# Design review of an antibody Fv against a Chitinophagaceae LuxR family regulator

The target is a LuxR family transcriptional regulator from Chitinophagaceae, possibly a single domain of it. All structures and binding outcomes here come from computational prediction, and none has been measured.

Target sequence: MQTTATNRIETSLSSLSPREVEILYWIAEGKGSKEIAATLHLSVHTVQKHTKNIYRKLDVHNKIEALNKTKWLIASLYRNRN

Starting Fv: VH: DVQLQESGPSLVKPSQTLSLTCSVTGDSITSDSWSWIRKFPGNRLEYMGYVQEGGSAYYNPSLKSRISITRDTSKNQYYLDLNSVTTEDTATYYCANSSDGYWGQGTLVTVSA VL: DIVLTQSPATLSVTPGNSVSLSCRASQSIGKALHWYQQKSHESPRLLIKYQVFFQSGIPSRFSGSGSGTDFTLSINSVETEDFGMYFCQQVYNPHSTFGGGTKLEIK

Predicted complex (target, then binder):
Amino acid sequence: MQTTATNRIETSLSSLSPREVEILYWIAEGKGSKEIAATLHLSVHTVQKHTKNIYRKLDVHNKIEALNKTKWLIASLYRNRN
Amino acid sequence: DVQLQESGPSLVKPSQTLSLTCSVTGDSITSDSWSWIRKFPGNRLEYMGYVQEGGSAYYNPSLKSRISITRDTSKNQYYLDLNSVTTEDTATYYCANSSDGYWGQGTLVTVSA
Amino acid sequence: DIVLTQSPATLSVTPGNSVSLSCRASQSIGKALHWYQQKSHESPRLLIKYQVFFQSGIPSRFSGSGSGTDFTLSINSVETEDFGMYFCQQVYNPHSTFGGGTKLEIK
């Protein structure tokens, strides 16, 4: 069934809030918590809390696992890539 | 939907303090970062600063000695105080939230003797 | 300060034609750029955050491209409601700045 990989991606996407998706995007762009906080006008503490929530929702333990699970989401965020 | 509305005087004399209020409805001001932006005659926009969800403020360095941004979470309002104004501070003042890009309607403040 | 230079200052277009609006940053800001539209007597309307997140209700004829220092807002087949001012904003650091704007007007 082609639904297993698609379901995992859709399940992961549906569990993240819009703010969590934004933070994940910047993590994939190589920004640390301090840089992300400055860009989003949030405290570093709030960004770190969101990052922990992202890892919990994705059932991963680190940045590399999180990015691997959501690689297609990150690639798909560019509107009008064509 | 989040709505923002600026209020305050439309005329302020030079050397006085310009004080504006932004009233927010549809969301709590503790859930986002809240900004003040002004638009000068001639369409130049200047970002003045913001207050974070935790209450800390950040100010444009060119205004740092004159600006204060504060909030009252019980009224769901945040405020701009700009000290020692001159005619160069004449502008339309906007409040805005950071996450969704909602702006108030803006209020024109004229600084004139 | 990170300076944003928008060009052209005014762009005259016949409805149905496509246009591109330029915003250039004085240093690399990655994709930390927003685009706004402001029509006469209205407040600015956020179109795109970070060159990638379109706000709800923004027509598909709008697109953003670029990274680093050179950014473009494109409008495919301009409609009469698209005329007005367009501003870019950098959010690379807490000291955010705006471009000088591009006026899109009917030819």
């Amino acid at each position: 069934m082609q639904t297993t990989a698609t379901n995992r991606i859709e399940t992961s996407l549906s569990s993240l809030s819009p703010r969590e998706v934004e933070i994940l995007y910047w993590i994939a762009e190589g920004k640390g918590s301090k840089e992300i906080a400055a860009t989003l006008h949030l405290s570093v503490h709030t960004v770190q809390k969101h990052t922990k929530n992202i890892y919990r929702k994705l059932d991963v333990h680190n940045k590399i696992e999180a990015l691997n699970k959501t690689k297609w989401l990150i690639a798909s965020l560019y509107r009008n890539r064509n | 939907d989040v709505q923002l509305q600026e209020s305050g005087p439309s005329l302020v004399k030079p050397s006085q303090t310009l004080s504006l209020t932004c009233s927010v409805t549809g969301d709590s001001i503790t859930s986002d970062s809240w900004s003040w932006i002004r638009k000068f005659p001639g369409n130049r926009l200047e970002y003045m600063g913001y207050v974070q969800e935790g209450g800390s403020a950040y100010y444009n360095p060119s205004l740092k000695s004159r600006i204060s941004i504060t909030r009252d979470t019980s009224k769901n309002q945040y405020y701009l105080d700009l000290n020692s104004v001159t005619t160069e501070d004449t502008a339309t003042y906007y409040c805005a939230n950071s996450s969704d890009g909602y702006w108030g309607q803006g209020t024109l403040v004229t600084v004139s003797a | 300060d990170i300076v944003l230079t928008q060009s052209p200052a005014t762009l005259s277009v016949t409805p149905g034609n496509s246009v591109s609006l330029s915003c250039r940053a004085s240093q690399s800001i990655g994709k930390a750029l927003h685009w706004y539209q402001q029509k006469s007597h209205e407040s600015p309307r956020l179109l795109i955050k970070y060159q990638v997140f379109f706000q709800s209700g923004i027509p598909s004829r709008f697109s953003g491209s670029g990274s680093g220092t050179d950014f473009t807002l494109s409008i495919n087949s301009v409609e009469t409601e698209d005329f007005g001012m367009y501003f870019c904003q950098q959010v690379y650091n807490p000291h955010s700045t705006f471009g000088g704007g591009t006026k899109l007007e009917i030819k």

Binder residues carry H: for the heavy chain or L: for the light chain, and unprefixed residues belong to the target. Numbering runs sequentially along each chain and follows no antibody scheme.

In the starting design, the heavy chain sits mainly on the target loop from H41 to S43. H:S33, H:Y47 and H:Y50 surround H41, H:Q52 and H:E53 hydrogen-bond along the loop, and H:D32 forms a salt bridge with R19. The light chain covers the adjoining helices. L:Y50, L:V52 and L:F53 lie across a largely aromatic surface that includes Y25 and W26, while L:K49 pairs with E22 and L:P94 rests on A38. This design is the initial running best.

Design 1. Introduce L:Y50Q in CDR-L2 and L:Y92I in CDR-L3, and what you get is essentially no shift in predicted binding. L:Y50 packs against E22, W26 and T39. Glutamine loses T39 but keeps the other two and adds a hydrogen bond to W26, which may compensate for the missing ring. L:92 only grazes the target as either residue. Neither swap is kept.

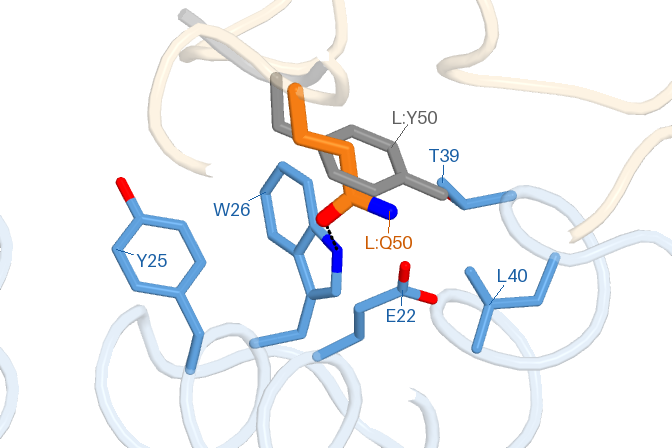
L:Y50Q beside E22, Y25, W26, T39 and L40, with the old side chain in gray, the new one in orange and target residues in blue. Each close-up shows one of several predicted models, with close polar atoms joined by dashes; the text counts only contacts that most of the models share.

Design 2. The variant with H:S33H in CDR-H1, H:Q52Y in CDR-H2 and L:F54K in CDR-L2 is predicted to bind less strongly. Beforehand, H:S33 and H:Q52 hydrogen-bond to the backbone of H41 and L42 respectively, and L:F54 has no consistent contact. Afterward, the model cannot place the binder reliably. Two rings may crowd the target loop, but the effects of the swaps cannot be separated, and all are dropped.

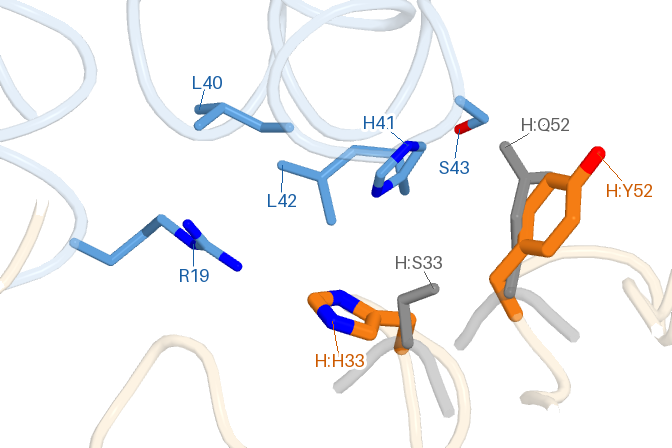
H:S33H and H:Q52Y with R19 and the target stretch from L40 to S43.

Design 3. Once H:S33Y is made, the predicted interaction with the target is undermined. Serine fits against H41 and bonds to its backbone, whereas tyrosine leaves the pose uncertain. Since this swap stands alone, it suggests that there is little room beside H41. Serine stays.

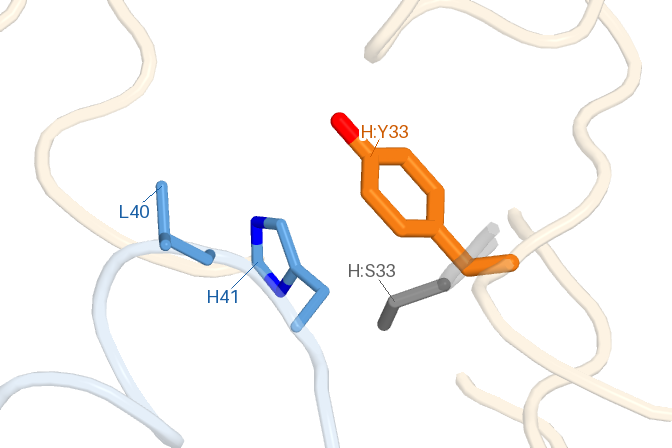
H:S33Y next to L40 and H41.

Design 4. Here H:D32G in CDR-H1 raises predicted binding. The aspartate's salt bridge with R19 disappears, and glycine merely brushes L42. R19 finds new partners in CDR-H3, a hydrogen bond with H:S99 and a salt bridge with H:D100, while L:F53 gains packing against V21. The arginine seems better served from CDR-H3, so an existing salt bridge is not always worth protecting. This becomes the running best.

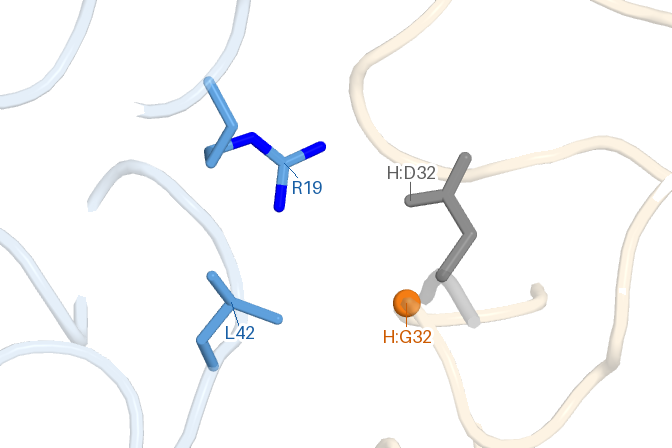
H:D32G with R19 and L42.

Design 5. Relative to the running best, L:Y50L makes the Fv a far poorer predicted binder. The tyrosine lies against E22, W26 and T39, and with leucine no dependable pose emerges. Glutamine is tolerated here in design 1, albeit alongside another swap, so the position may need reach and a hydrogen-bonding tip, which leucine lacks. Tyrosine is retained.

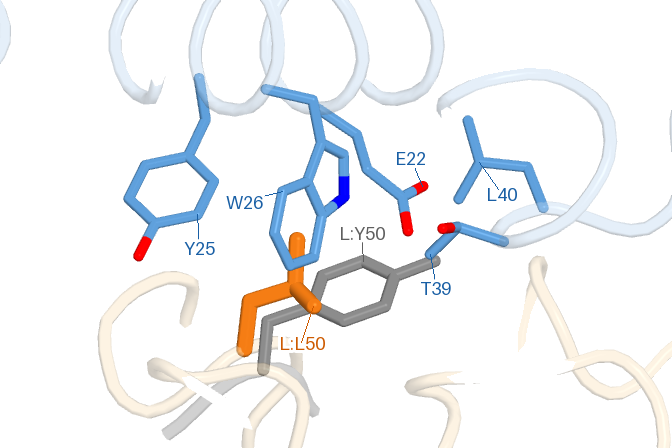
L:Y50L among E22, Y25, W26, T39 and L40.

Design 6. With H:S33D and L:F54I, the Fv is expected to bind the target less readily. Aspartate still packs and hydrogen-bonds with H41, but the bond to its backbone is gone. L:F54, which by now rests on R81, becomes an isoleucine that hardly reaches it. The pose shifts: L:K31 gains contacts with Y25 and L:Y50 bonds to E22, while H:D100 loses R19 and L:Y50 leaves T39. Those losses plausibly outweigh the gains, though either swap could be responsible. Both are discarded.

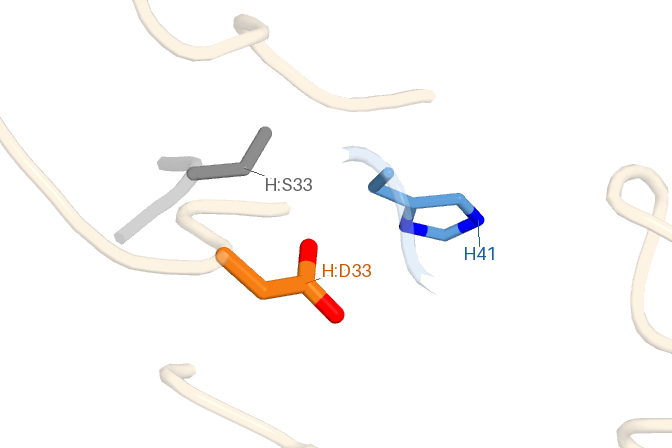
H:S33D beside H41.

Design 7. Introduce L:K31R in CDR-L1 and the result is a decline in predicted binding. Lysine only skims Y25, W26, E29 and Y78. Arginine makes a salt bridge with E29 but also comes close to the positive charge of R81. In this setting, repulsion may cost more than the new pair provides. The running best is unchanged.

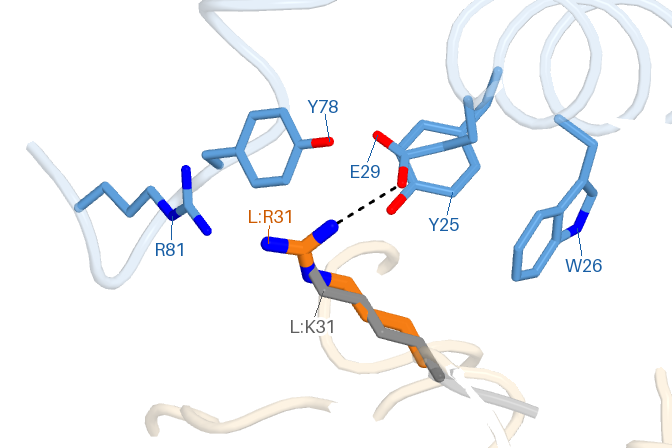
L:K31R with Y25, W26, E29, Y78 and R81.

Design 8. The L:P94T variant, changed in CDR-L3, is predicted to bind more strongly. Proline has only glancing contact with A38 and H41 in the running best, whereas threonine packs against A38. Nearby, the backbone of L:Y92 gains a hydrogen bond to T39 and that of L:N93 gains one to H41, although H:S99 loses its bond to R19. Removing the proline ring likely lets the loop settle against the target. The swap is carried forward.

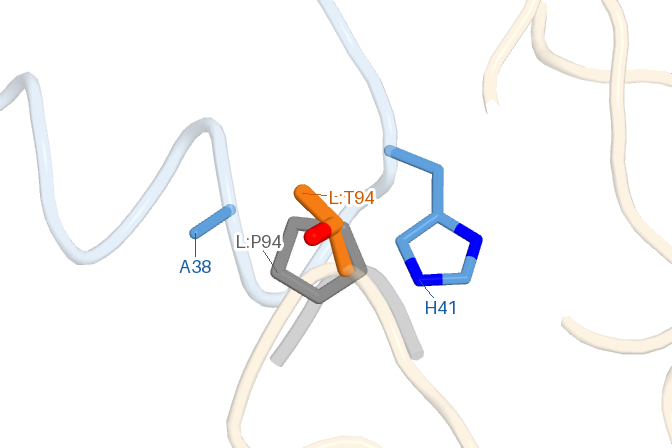
L:P94T near A38 and H41.

Design 9. Once L:V91F and L:Y92A are made in CDR-L3, the modelled interaction is strengthened. Phenylalanine keeps valine's backbone hydrogen bond to T39 and adds packing against T39 and H41. Alanine gives up the backbone bond that L:Y92 makes to T39. Elsewhere, L:K31 gains W26 and L:Y50 comes off E22. Moving the aromatic ring along by one position may fill the space beside H41 better, but neither swap is tested alone. Both enter the running best.

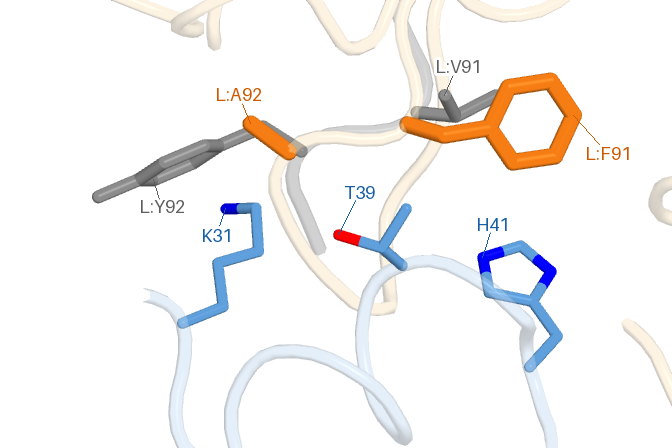
L:V91F and L:Y92A with the target's K31, T39 and H41.

Design 10. Here H:Q52D and H:E53D in CDR-H2, together with L:K31R, raise predicted binding. H:52 moves its packing from S43 to L42. H:D53 preserves the glutamate's contacts on a shorter side chain, packing against L42 and T46 and hydrogen-bonding to S43 and T46. L:31 trades W26 for packing on Y25 and Y78 and a salt bridge with E29, and L:Y50 gains a bond to the T39 backbone. Unlike in design 7, the arginine shows no close approach to R81, so its value may depend on its surroundings. No single swap can be credited, and all three are adopted.

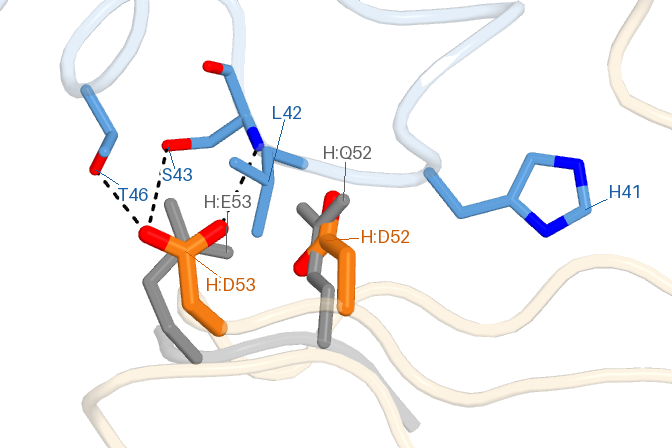
H:Q52D and H:E53D along H41, L42, S43 and T46.

Design 11. Relative to the running best, H:D100Y in CDR-H3 and the framework swap L:K49R give a much poorer predicted binder. H:D100 pairs with R19 despite lying near the like-charged E22, while tyrosine scarcely meets either. L:R49 keeps the lysine's salt bridge with E22 and avoids its closeness to R19, but no longer packs on E22. Losing the partner for R19 is a likely cause, though the swaps are not separated. Neither is kept.

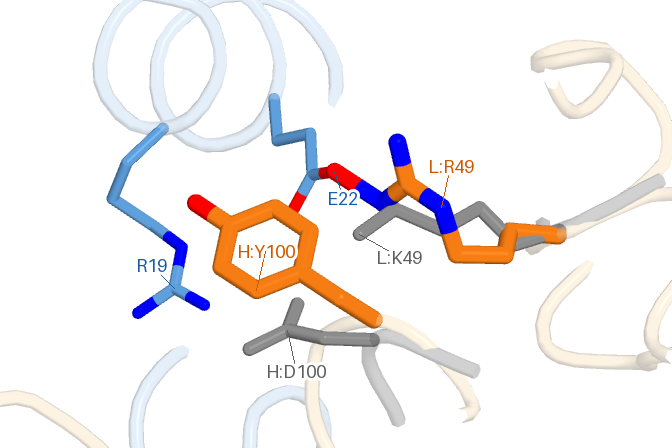
H:D100Y and L:K49R facing R19 and E22.

Design 12. With H:S99D in CDR-H3, the Fv is predicted to bind less readily. Serine makes only slight contact with L40, and aspartate adds a salt bridge with R19, so the contacts alone do not explain the decline. Possibly a second acid beside H:D100 costs more in repulsion and lost hydration than it returns. Serine remains.

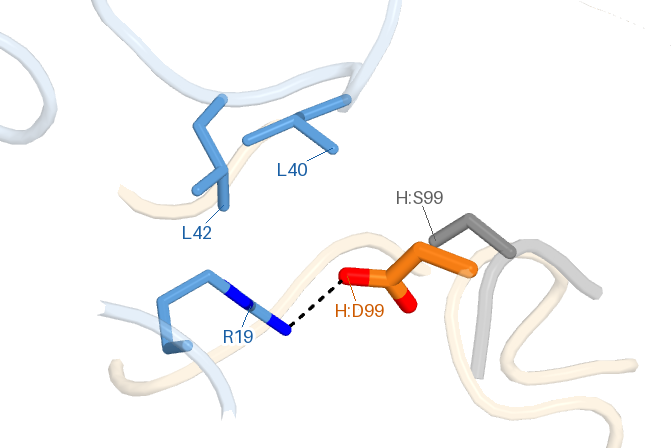
H:S99D with R19, L40 and L42.

Design 13. Introduce L:A32P in CDR-L1 and what you get is weaker predicted binding. Both residues pack against W26, and L:R31 now does too. However, L:Y50 loses its hydrogen bonds with Y25 and T39, and L:S63 comes away from R81. Proline's rigid backbone may displace the neighboring CDR-L2. The swap is rejected.

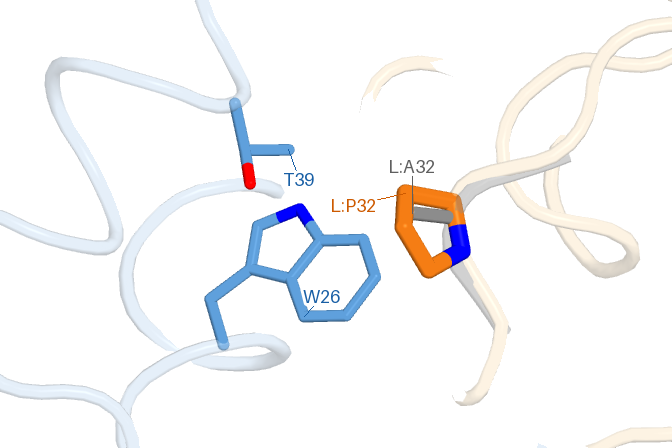
L:A32P beside W26 and T39.

Design 14. The H:D52L variant is expected to bind far less strongly. Leucine touches S43 as well as the L42 that aspartate contacts. Next door, though, H:D53 loses its packing on L42 and its bond to the S43 backbone, and L:Y50 loses its bond to Y25. A branched hydrophobic group seems to disturb a site that accommodates polar glutamine or aspartate. Aspartate stays.

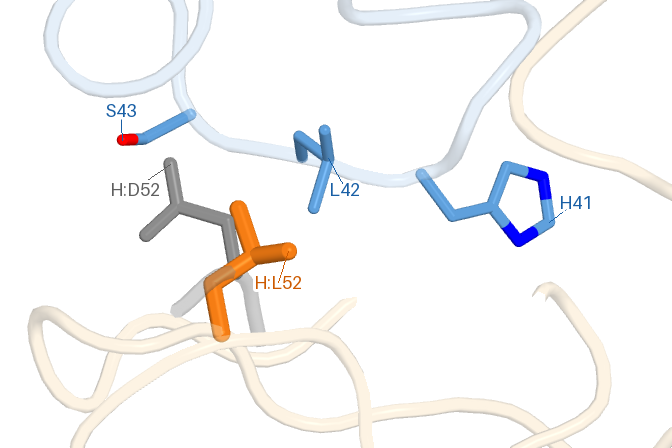
H:D52L against H41, L42 and S43.

Design 15. Once L:A92P is made, the computed interaction is weakened. Alanine only grazes T39, whereas proline gains a backbone hydrogen bond to it and L:T94 gains one to H41. In exchange, L:F91 loses its bond to T39, L:Y50 its bond to Y25, and L:R31 its salt bridge with E29. Stiffening CDR-L3 apparently pulls other light-chain contacts out of line. Alanine is retained.

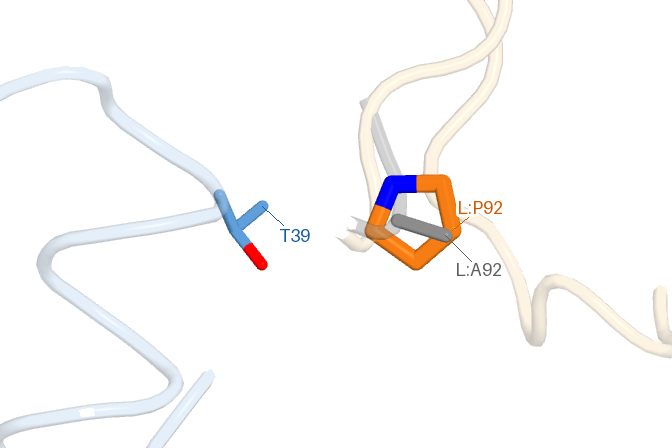
L:A92P next to T39.

Design 16. Here L:Y50L, made on the current running best, sharply lowers predicted binding. The tyrosine packs against W26, T39 and L40 and hydrogen-bonds with Y25 and T39. Leucine keeps only W26. Contacts also vanish between H:D53 and L42, L:V52 and L77, and L:I58 and R81. As in design 5, a shorter, nonpolar side chain seems unable to hold this part of the interface together, and the swap is dropped.

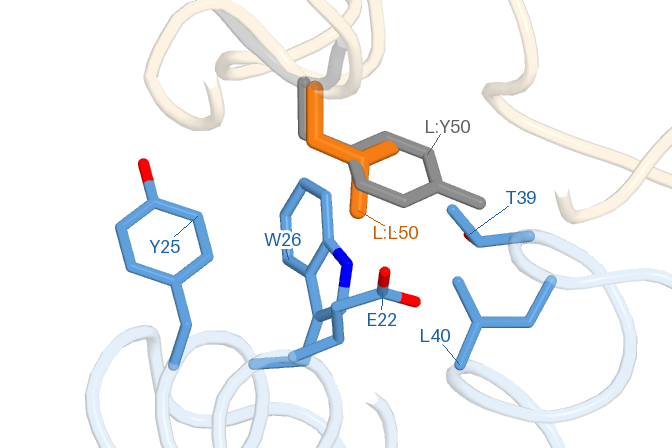
L:Y50L with E22, Y25, W26, T39 and L40.

The overall best is design 10, which carries H:D32G, H:Q52D, H:E53D, L:K31R, L:V91F, L:Y92A and L:P94T. It is predicted to bind far better than the start, with a confidently modelled interface.

Final Fv: VH: DVQLQESGPSLVKPSQTLSLTCSVTGDSITSGSWSWIRKFPGNRLEYMGYVDDGGSAYYNPSLKSRISITRDTSKNQYYLDLNSVTTEDTATYYCANSSDGYWGQGTLVTVSA VL: DIVLTQSPATLSVTPGNSVSLSCRASQSIGRALHWYQQKSHESPRLLIKYQVFFQSGIPSRFSGSGSGTDFTLSINSVETEDFGMYFCQQFANTHSTFGGGTKLEIK

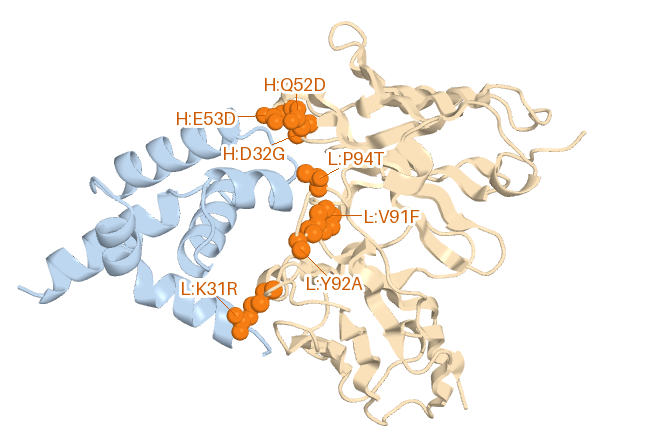
The whole final complex, with the target in pale blue, the binder in pale orange and the side chains that differ from the start as orange spheres.

On the target loop from H41 to S43, the predictions favor a small serine at H:33 and short polar residues at H:52 and H:53, where aspartates serve well. H41 is surrounded by the aromatics H:Y47, H:Y50 and L:F91, with alanine at L:92 and threonine at L:94 completing the fit along A38 and T39.

On the helices, they favor tyrosine at L:50, spanning W26, T39 and L40, with the small L:A32 against W26. The hydrophobic L:V52 and L:F53 cover Y25 and L77, though neither is varied here, and L:F54 and nearby framework residues hold R81. The preferred charge pattern pairs H:D100 with R19, leaving glycine at H:32, and L:K49 with E22. L:R31 can pair with E29, but appears useful only when it stays clear of R81.

The predictions argue against bulk at H:33, leucine at H:52 or L:50, proline at L:32, L:92 or L:94, and an extra acid at H:99. Across these designs, a new contact is expected to help only if the surrounding interface holds up with it.